Side-chain swaps in a minibinder against a Nocardia TNT domain

How does a small helical protein grip a surface made mostly of loops, where aromatic rings lie among glycines and polar groups? It has to cover nonpolar surface while paying for the water it strips from everything nearby. That is the problem posed by this site on a TNT domain-containing protein from Nocardia.

The target sequence, which may be one domain of that protein: MGSAVPAEPFFPGSSGSGSAAPNEPCRPGTPDIAPETTTFYDADRQYLGPDPLPEQPPVAPLLPGYQRFGALDADAFVAKYRTDEGWWIYPPDDGFEVLNGEPVRYEEVLSPGERLDRFGYAGGAFLAPQGDSFAERALPPQNLNTPSGTPLSNYHQYCVLESFRVDAGPIAAWFEQPGGGTQYKLESSYLPEAGQALSVTWLLDNGYLVEERPTGTDAP

The starting minibinder, 68 residues long: KMTENDKVIKLLAKLLFPDDPIMQSSFQRLTIAEFKYNFKEIKEYLISKGKDFEKSSKEVEEIFKKYE

Co-folded model of the target and the binder:
Amino acid sequence: MGSAVPAEPFFPGSSGSGSAAPNEPCRPGTPDIAPETTTFYDADRQYLGPDPLPEQPPVAPLLPGYQRFGALDADAFVAKYRTDEGWWIYPPDDGFEVLNGEPVRYEEVLSPGERLDRFGYAGGAFLAPQGDSFAERALPPQNLNTPSGTPLSNYHQYCVLESFRVDAGPIAAWFEQPGGGTQYKLESSYLPEAGQALSVTWLLDNGYLVEERPTGTDAP
Amino acid sequence: KMTENDKVIKLLAKLLFPDDPIMQSSFQRLTIAEFKYNFKEIKEYLISKGKDFEKSSKEVEEIFKKYE
């Protein structure tokens, strides 16, 4: 389910502030390196992602229901979501869903033992609760490519070691995907000691996160 | 319309990855400060690909000085 859920206000027979079971401690580990993507949906437009889509855990279980271009064909998708300069067109408001003209984003504290994940290098500012489907993240198909020297689809799982605050909220529909998963956006105002350098990398370097090895079968 | 940050990121990405438009676009959402903080990992990637980037790295470092 999503990240930190507020304590339930009241249930019969339970306290509103009753103790929770201890979180499982983080289990630091390095994910296995996967073969680089060499077979693409379109060999001349490799940013449209791999084909076939990843077939192995931990990525394959996140793909049920994923349609690369939704109802569009590839040319319409490119026309809608790429600039003439070859950049992706990302949604406004950091990608948070907009309701009544306002992005739905709220402060959330991520606490030790919470599990997060990310498709991409750690140099960015976005995380998600571990396990949200790929379609719920509204990412471009390029994020399913496996760069050289990375795990499958550059997919990483992290565990929180020390509490920190983020903006949290639902992801807007974009890239012909439904969105609706949760994103966590790093905000330097919550961690001023990081300043402008705040990123997942900074959190890893400074003891807020540790990477974990995905659970599953041995690599093929 | 591209911001000054976006123009600088495009330049940095092109200097380090002149023949890899996918890798170039992967930096699109970074600030200059984030790119700079992550530069060690970027260099490690280039080393893993057997790329010669010494001239480009010097140019990148000069750009970082302009935007401190």

All the structures and binding changes here are computed, and none is measured. Each variant is made from the template, meaning the best design so far, and every swap is in the binder.

The combination I22V, Y37Q and N38V is computed to be strongly unfavorable. In the template, Ile22 on helix 2 rests against the target's Gln46, Tyr47 and Gln142. On helix 3, binder Tyr37 and Asn38 hydrogen-bond to target Asp205 and Thr201, respectively. Both patches change at once and the variant cannot be placed reliably, so no one swap takes the blame.

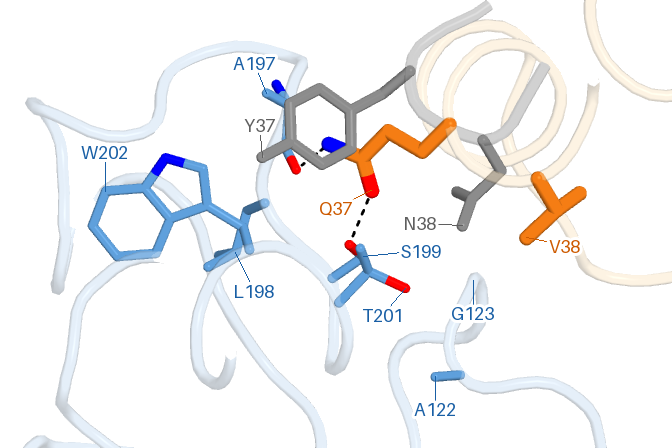
Y37Q and N38V near target Thr201 and Trp202, with old side chains gray, new ones orange and target residues blue. Each close-up shows one of several predicted models, with close polar atoms joined by dashes; the description keeps to bonds found in a majority of the models.

R29H gives a poorer predicted binder. Arg29, in the binder loop between helices 2 and 3, lies against target Tyr90 and Phe126. The new pose is uncertain, but histidine plausibly lacks the reach to cover both rings.

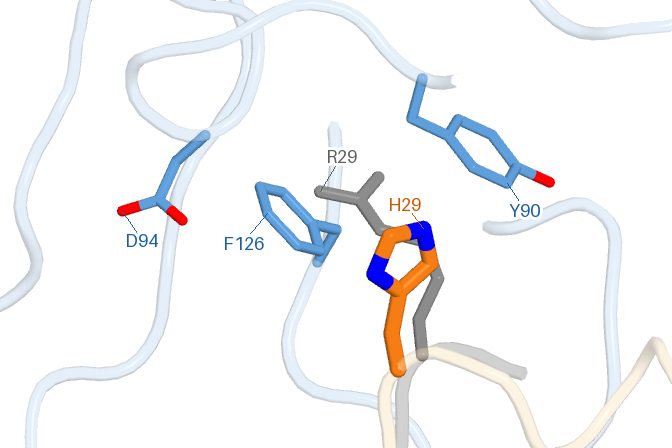
R29H beside target Tyr90, Asp94 and Phe126.

D6Y is predicted to be very damaging. Asp6 on binder helix 1 only grazes target Trp87, and the tyrosine version has no dependable pose. So faint a contact does not explain the loss.

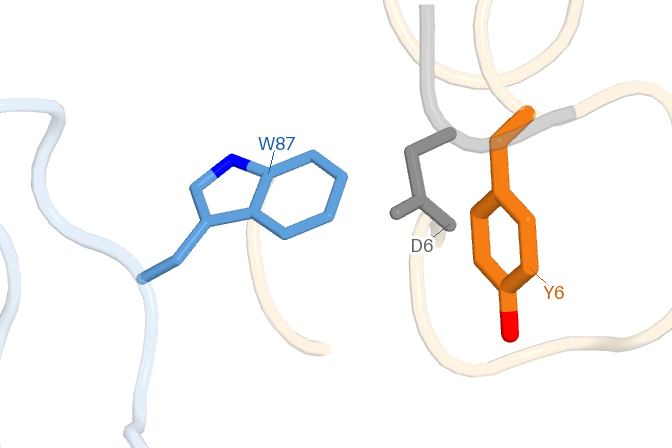
D6Y near target Trp87, with the variant overlaid on the template's pose.

Y37H is disfavored by the calculation. Histidine keeps the tyrosine's packing against target Ala197, Thr201 and Trp202, but no longer packs against or hydrogen-bonds to Asp205. This suggests that a ring does only part of the job, and that tyrosine's length and hydroxyl let it reach the carboxylate.

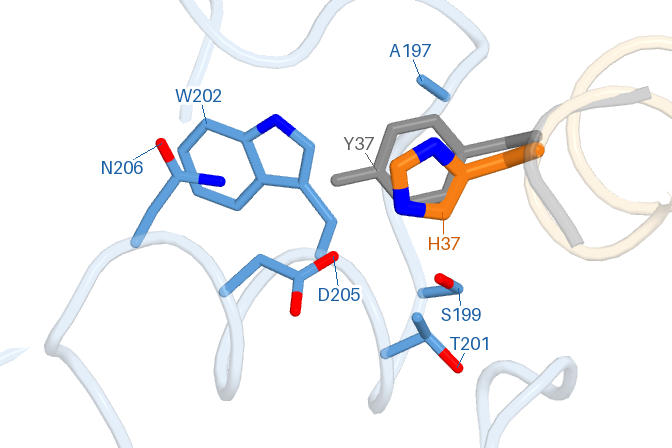
Y37H among target Ala197, Thr201, Trp202 and Asp205.

Together, Q28E, L30M and N38L make a much poorer predicted binder, with no trustworthy placement. In the template's loop, Gln28 lies against target Trp87 and Tyr90 and hydrogen-bonds to the backbone of Trp88, while binder Leu30 covers target Gly123. Glutamate at 28 and leucine at 38 each remove a hydrogen-bonding amide, a likely cost, though the effects cannot be separated.

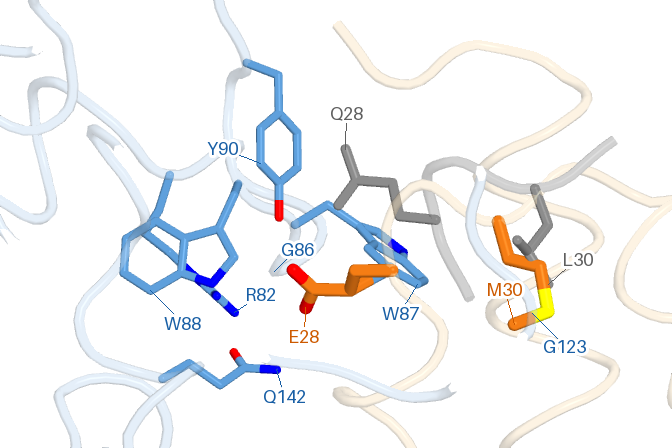
Q28E and L30M with target Trp87, Trp88, Tyr90 and Gly123.

Pairing E34H with Y45Q is strongly disfavored by the calculation. Both sit on binder helix 3, where Glu34 skims the target loops around Gly123 and Leu198, and Tyr45 brushes target Tyr121 and Ser148. With such light contacts and no reliable new pose, the cause stays open.

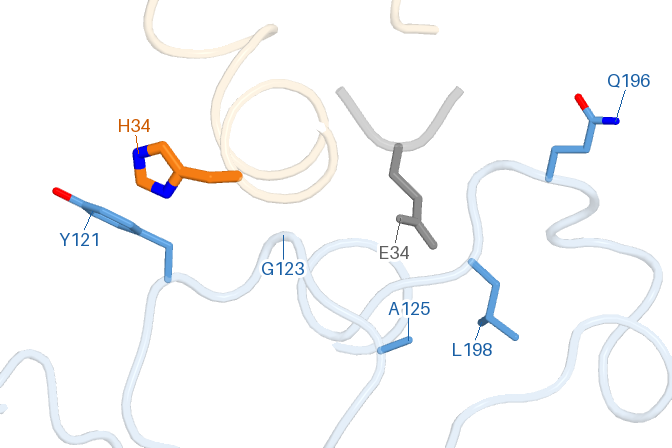
E34H overlaid on the template's pose, near target Gly123, Gln196 and Leu198.

M23L, R29V and L30R are jointly predicted to be very damaging. Binder Met23 normally leans on target Tyr121. The variant's position is unresolved, but valine may be too short for the rings that Arg29 covers, and arginine at 30 would bring a charge against target Gly123.

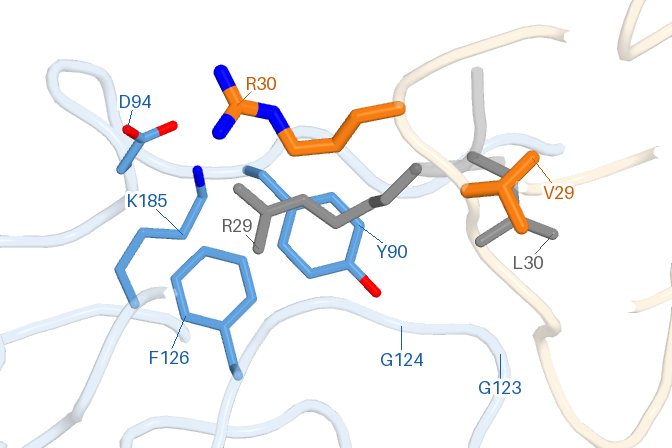
L30R and R29V overlaid on the template's pose, with target Tyr90, Gly123 and Phe126.

L30P is computed to be highly unfavorable, and no convincing complex emerges. A glycine leaves the target backbone open to close packing, which the binder's leucine supplies at Gly123. Proline probably gives up that cover and may also distort the binder loop.

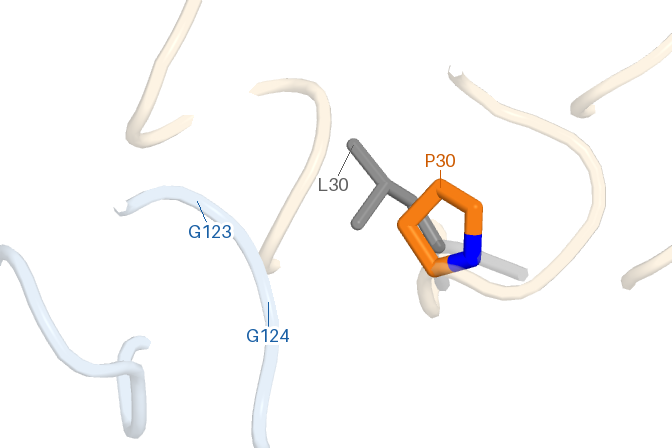
L30P next to target Gly123 and Gly124.

K10Q with L30M is computed to be highly favorable. On helix 1, Lys10 simply rests on target Trp87, whereas glutamine both packs and hydrogen-bonds there. Binder Lys14 and Gln24 also close in on that tryptophan, although Ser25 loses its hydrogen bond to target Gln142. Methionine covers target Gly123 as leucine did. The contacts suggest that better enclosure of Trp87 is the benefit, but neither swap is tested alone. Both enter the template.

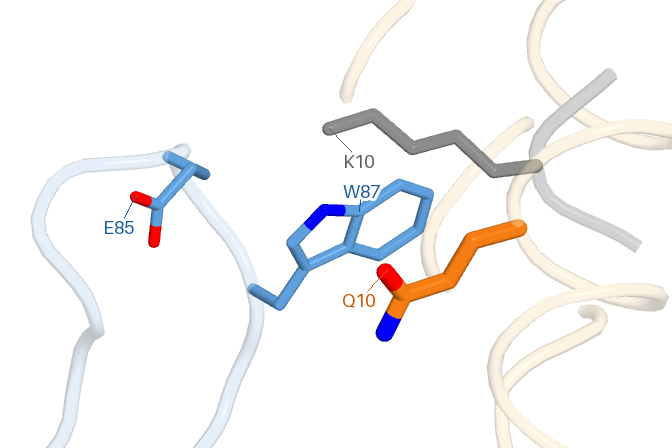
K10Q beside target Glu85 and Trp87.

A13L, M23L and E34K yield a much poorer predicted binder than this new template. Binder Leu13 presses on target Trp87, which alanine only grazed, and Leu23 retains the contact with target Tyr121. Lys34 settles against target Ala197 and Leu198, and binder Ser26 and Phe27 pick up contacts too. None of this explains the decline, a reminder that added contact need not be good contact.

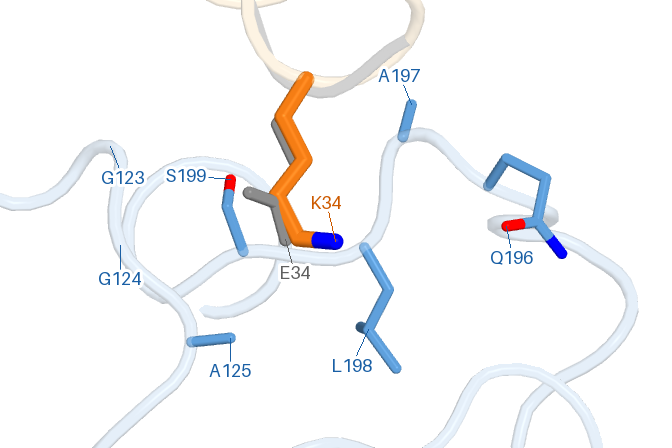
E34K among target Gly123, Ala197, Leu198 and Ser199.

E34Q is predicted to be advantageous and is carried forward. Where glutamate hardly engages, glutamine packs against target Ala197 and Ser199 and hydrogen-bonds to the backbone of Leu198. A neutral amide can donate a hydrogen bond and is cheaper to bury than a carboxylate, which probably suits this uncharged loop. Nearby, binder Thr31 gains a hydrogen bond to the backbone of target Gln196, while binder Ala33 and Tyr37 add packing against target Ala197 and Asp205, respectively.

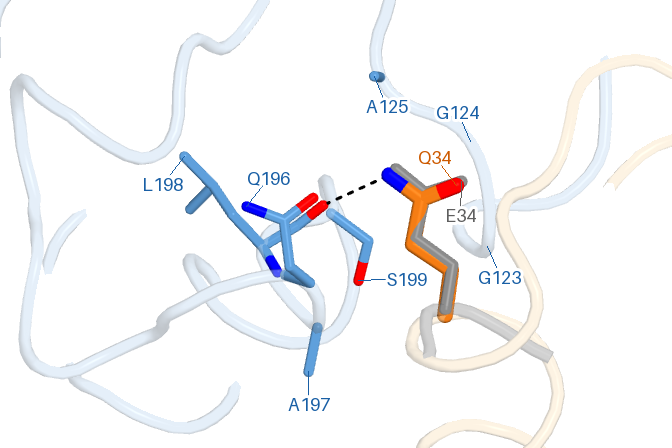
E34Q among target Gln196, Ala197, Leu198 and Ser199.

Q28F is strongly disfavored by the calculation. The template's Gln28 nestles among target Trp87, Trp88 and Tyr90 while hydrogen-bonding to the Trp88 backbone. Phenylalanine might seem at home among those rings, but it is bulkier and cannot make that bond. Either could matter, as the variant has no secure pose.

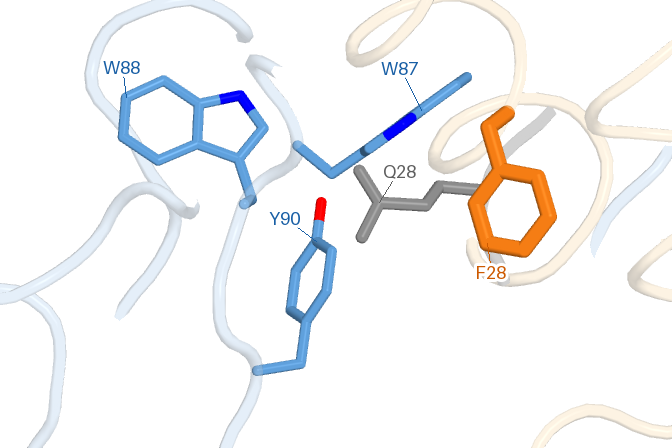
Q28F overlaid on the template's pose, with target Trp87, Trp88 and Tyr90.

M30Q makes a far poorer predicted binder, whose placement is uncertain. Glutamine is about as long as methionine, so polarity is the likelier problem. The patch at target Gly123 appears to prefer a nonpolar cover.

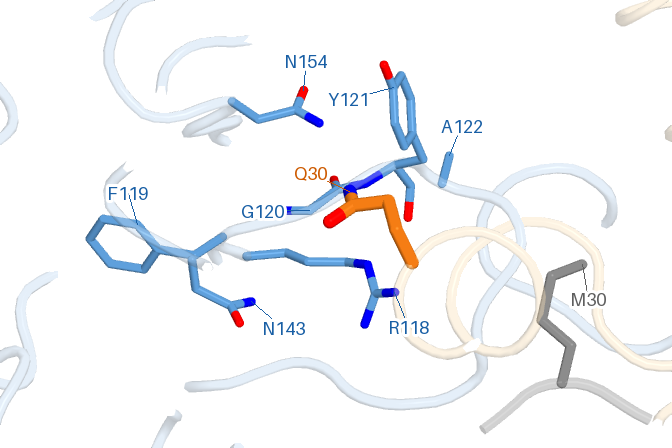
M30Q overlaid on the template's pose, with target Gly120, Tyr121 and Ala122.

The set S25Y, S26F and Y45I is predicted to be very damaging. On helix 2, Tyr25 reaches target Arg82, Gly86 and Gln142, making hydrogen bonds that serine lacked. Binder Phe26 adds target Pro147 to its contact with Tyr121, a ring that binder Ile45 also meets. However, the Gln10 hydrogen bond and Lys14 packing at target Trp87 disappear, and binder Ile22 leaves target Tyr47. The larger rings may win local contacts by shifting the rest of the binder.

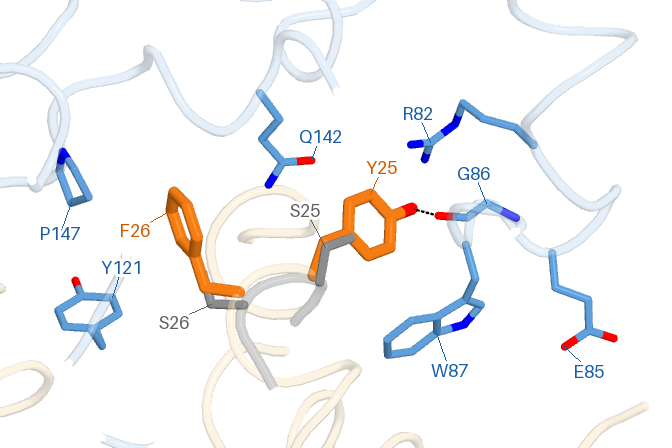
S25Y and S26F with target Arg82, Gly86, Tyr121 and Pro147.

I22R, R29A and K49M are together computed to be strongly unfavorable. Binder Arg22 trades isoleucine's packing for contact with target Phe40 and a hydrogen bond to Gln46. Ala29 abandons target Tyr90 and Phe126, along with the hydrogen bond that arginine makes to the target's Asp94 backbone in this template. Met49 touches target Ser148 without lysine's hydrogen bond. The same Gln10 and Lys14 interactions with target Trp87 vanish again, so several losses could contribute.

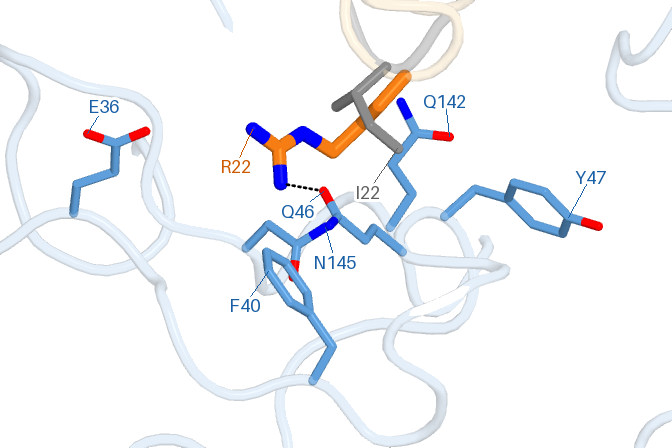
I22R near target Phe40, Gln46, Tyr47 and Gln142.

Q34Y produces a much poorer predicted binder. The template's glutamine lies close against target Ala197 and Ser199, its amide bonded to the Leu198 backbone. The variant cannot be positioned with confidence, but a rigid tyrosine ring probably crowds that loop and cannot reproduce the bond.

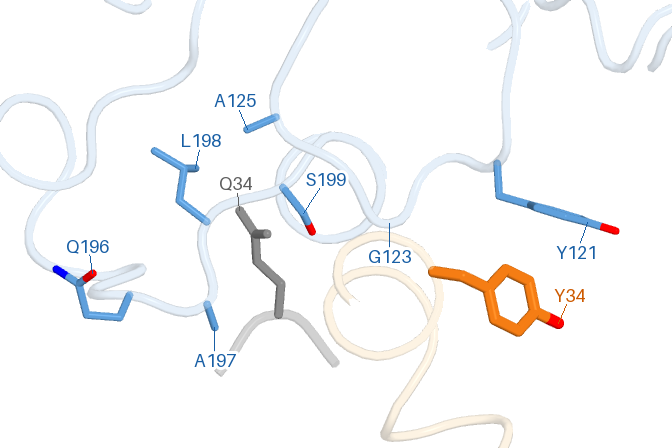
Q34Y overlaid on the template's pose, with target Ala197, Leu198 and Ser199.

S25T, M30L and S56A give a better predicted binder, and all three are kept. Where serine made only glancing contact, Thr25 packs against target Trp87 and Trp88 and hydrogen-bonds to Gln142. Leu30 still covers target Gly123, and position 56 on helix 4 has no stable target contact either way. Binder Ala13 and Phe27 now meet target Trp87 and Tyr121, respectively, and Lys49 forms a salt bridge with target Glu36. In exchange, packing against target Tyr47 and Ser199 and the hydrogen bond to Asp94 are lost. Threonine's added methyl beside a retained hydroxyl is a plausible source of the gain, but no variant isolates it.

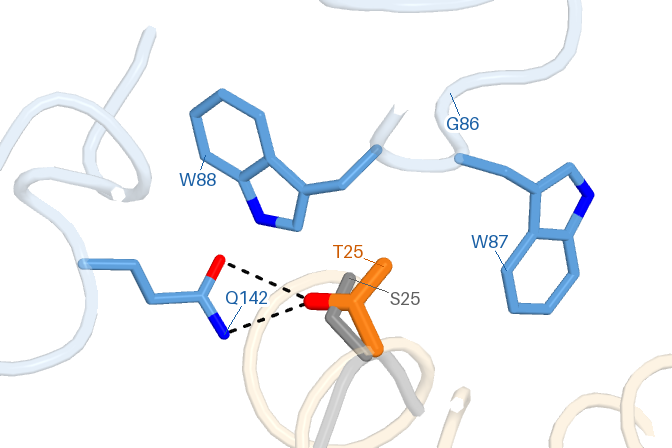
S25T beside target Gly86, Trp87, Trp88 and Gln142.

This last variant is the best overall, a far better predicted binder than the start, with a confidently modelled interface. It carries K10Q, S25T, E34Q and S56A, while position 30 is leucine again.

The final sequence: KMTENDKVIQLLAKLLFPDDPIMQTSFQRLTIAQFKYNFKEIKEYLISKGKDFEKASKEVEEIFKKYE

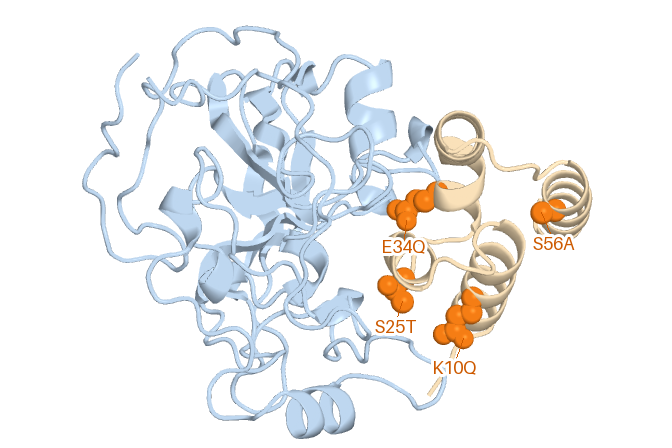
The whole final complex, with the target pale blue, the binder pale orange and the side chains that differ from the start as orange spheres.

The predictions favor a binder that surrounds the target's aromatic rings while pairing neutral polar groups with its exposed backbone. Around target Trp87 and Trp88, that means binder glutamines at 10 and 28 and a small hydroxyl-bearing side chain at 25, though the support for 10 and 25 comes only from combined swaps. In the binder loop, they favor a long arginine at 29 across target Tyr90 and Phe126, and leucine or methionine at 30 over target Gly123. On helix 3, they favor glutamine at 34 for the target's Leu198 backbone and tyrosine at 37 to reach target Asp205. Binder Ile22, Met23, Asn38 and Lys49 also hold the interface, but none is tested alone.

The swaps to avoid, by the calculation, are bulky rings at 6, 28 or 34, histidine at 29 or 37, and proline or a polar side chain at 30. Although this site is rich in aromatics, every variant that introduces a new aromatic ring is a poorer predicted binder.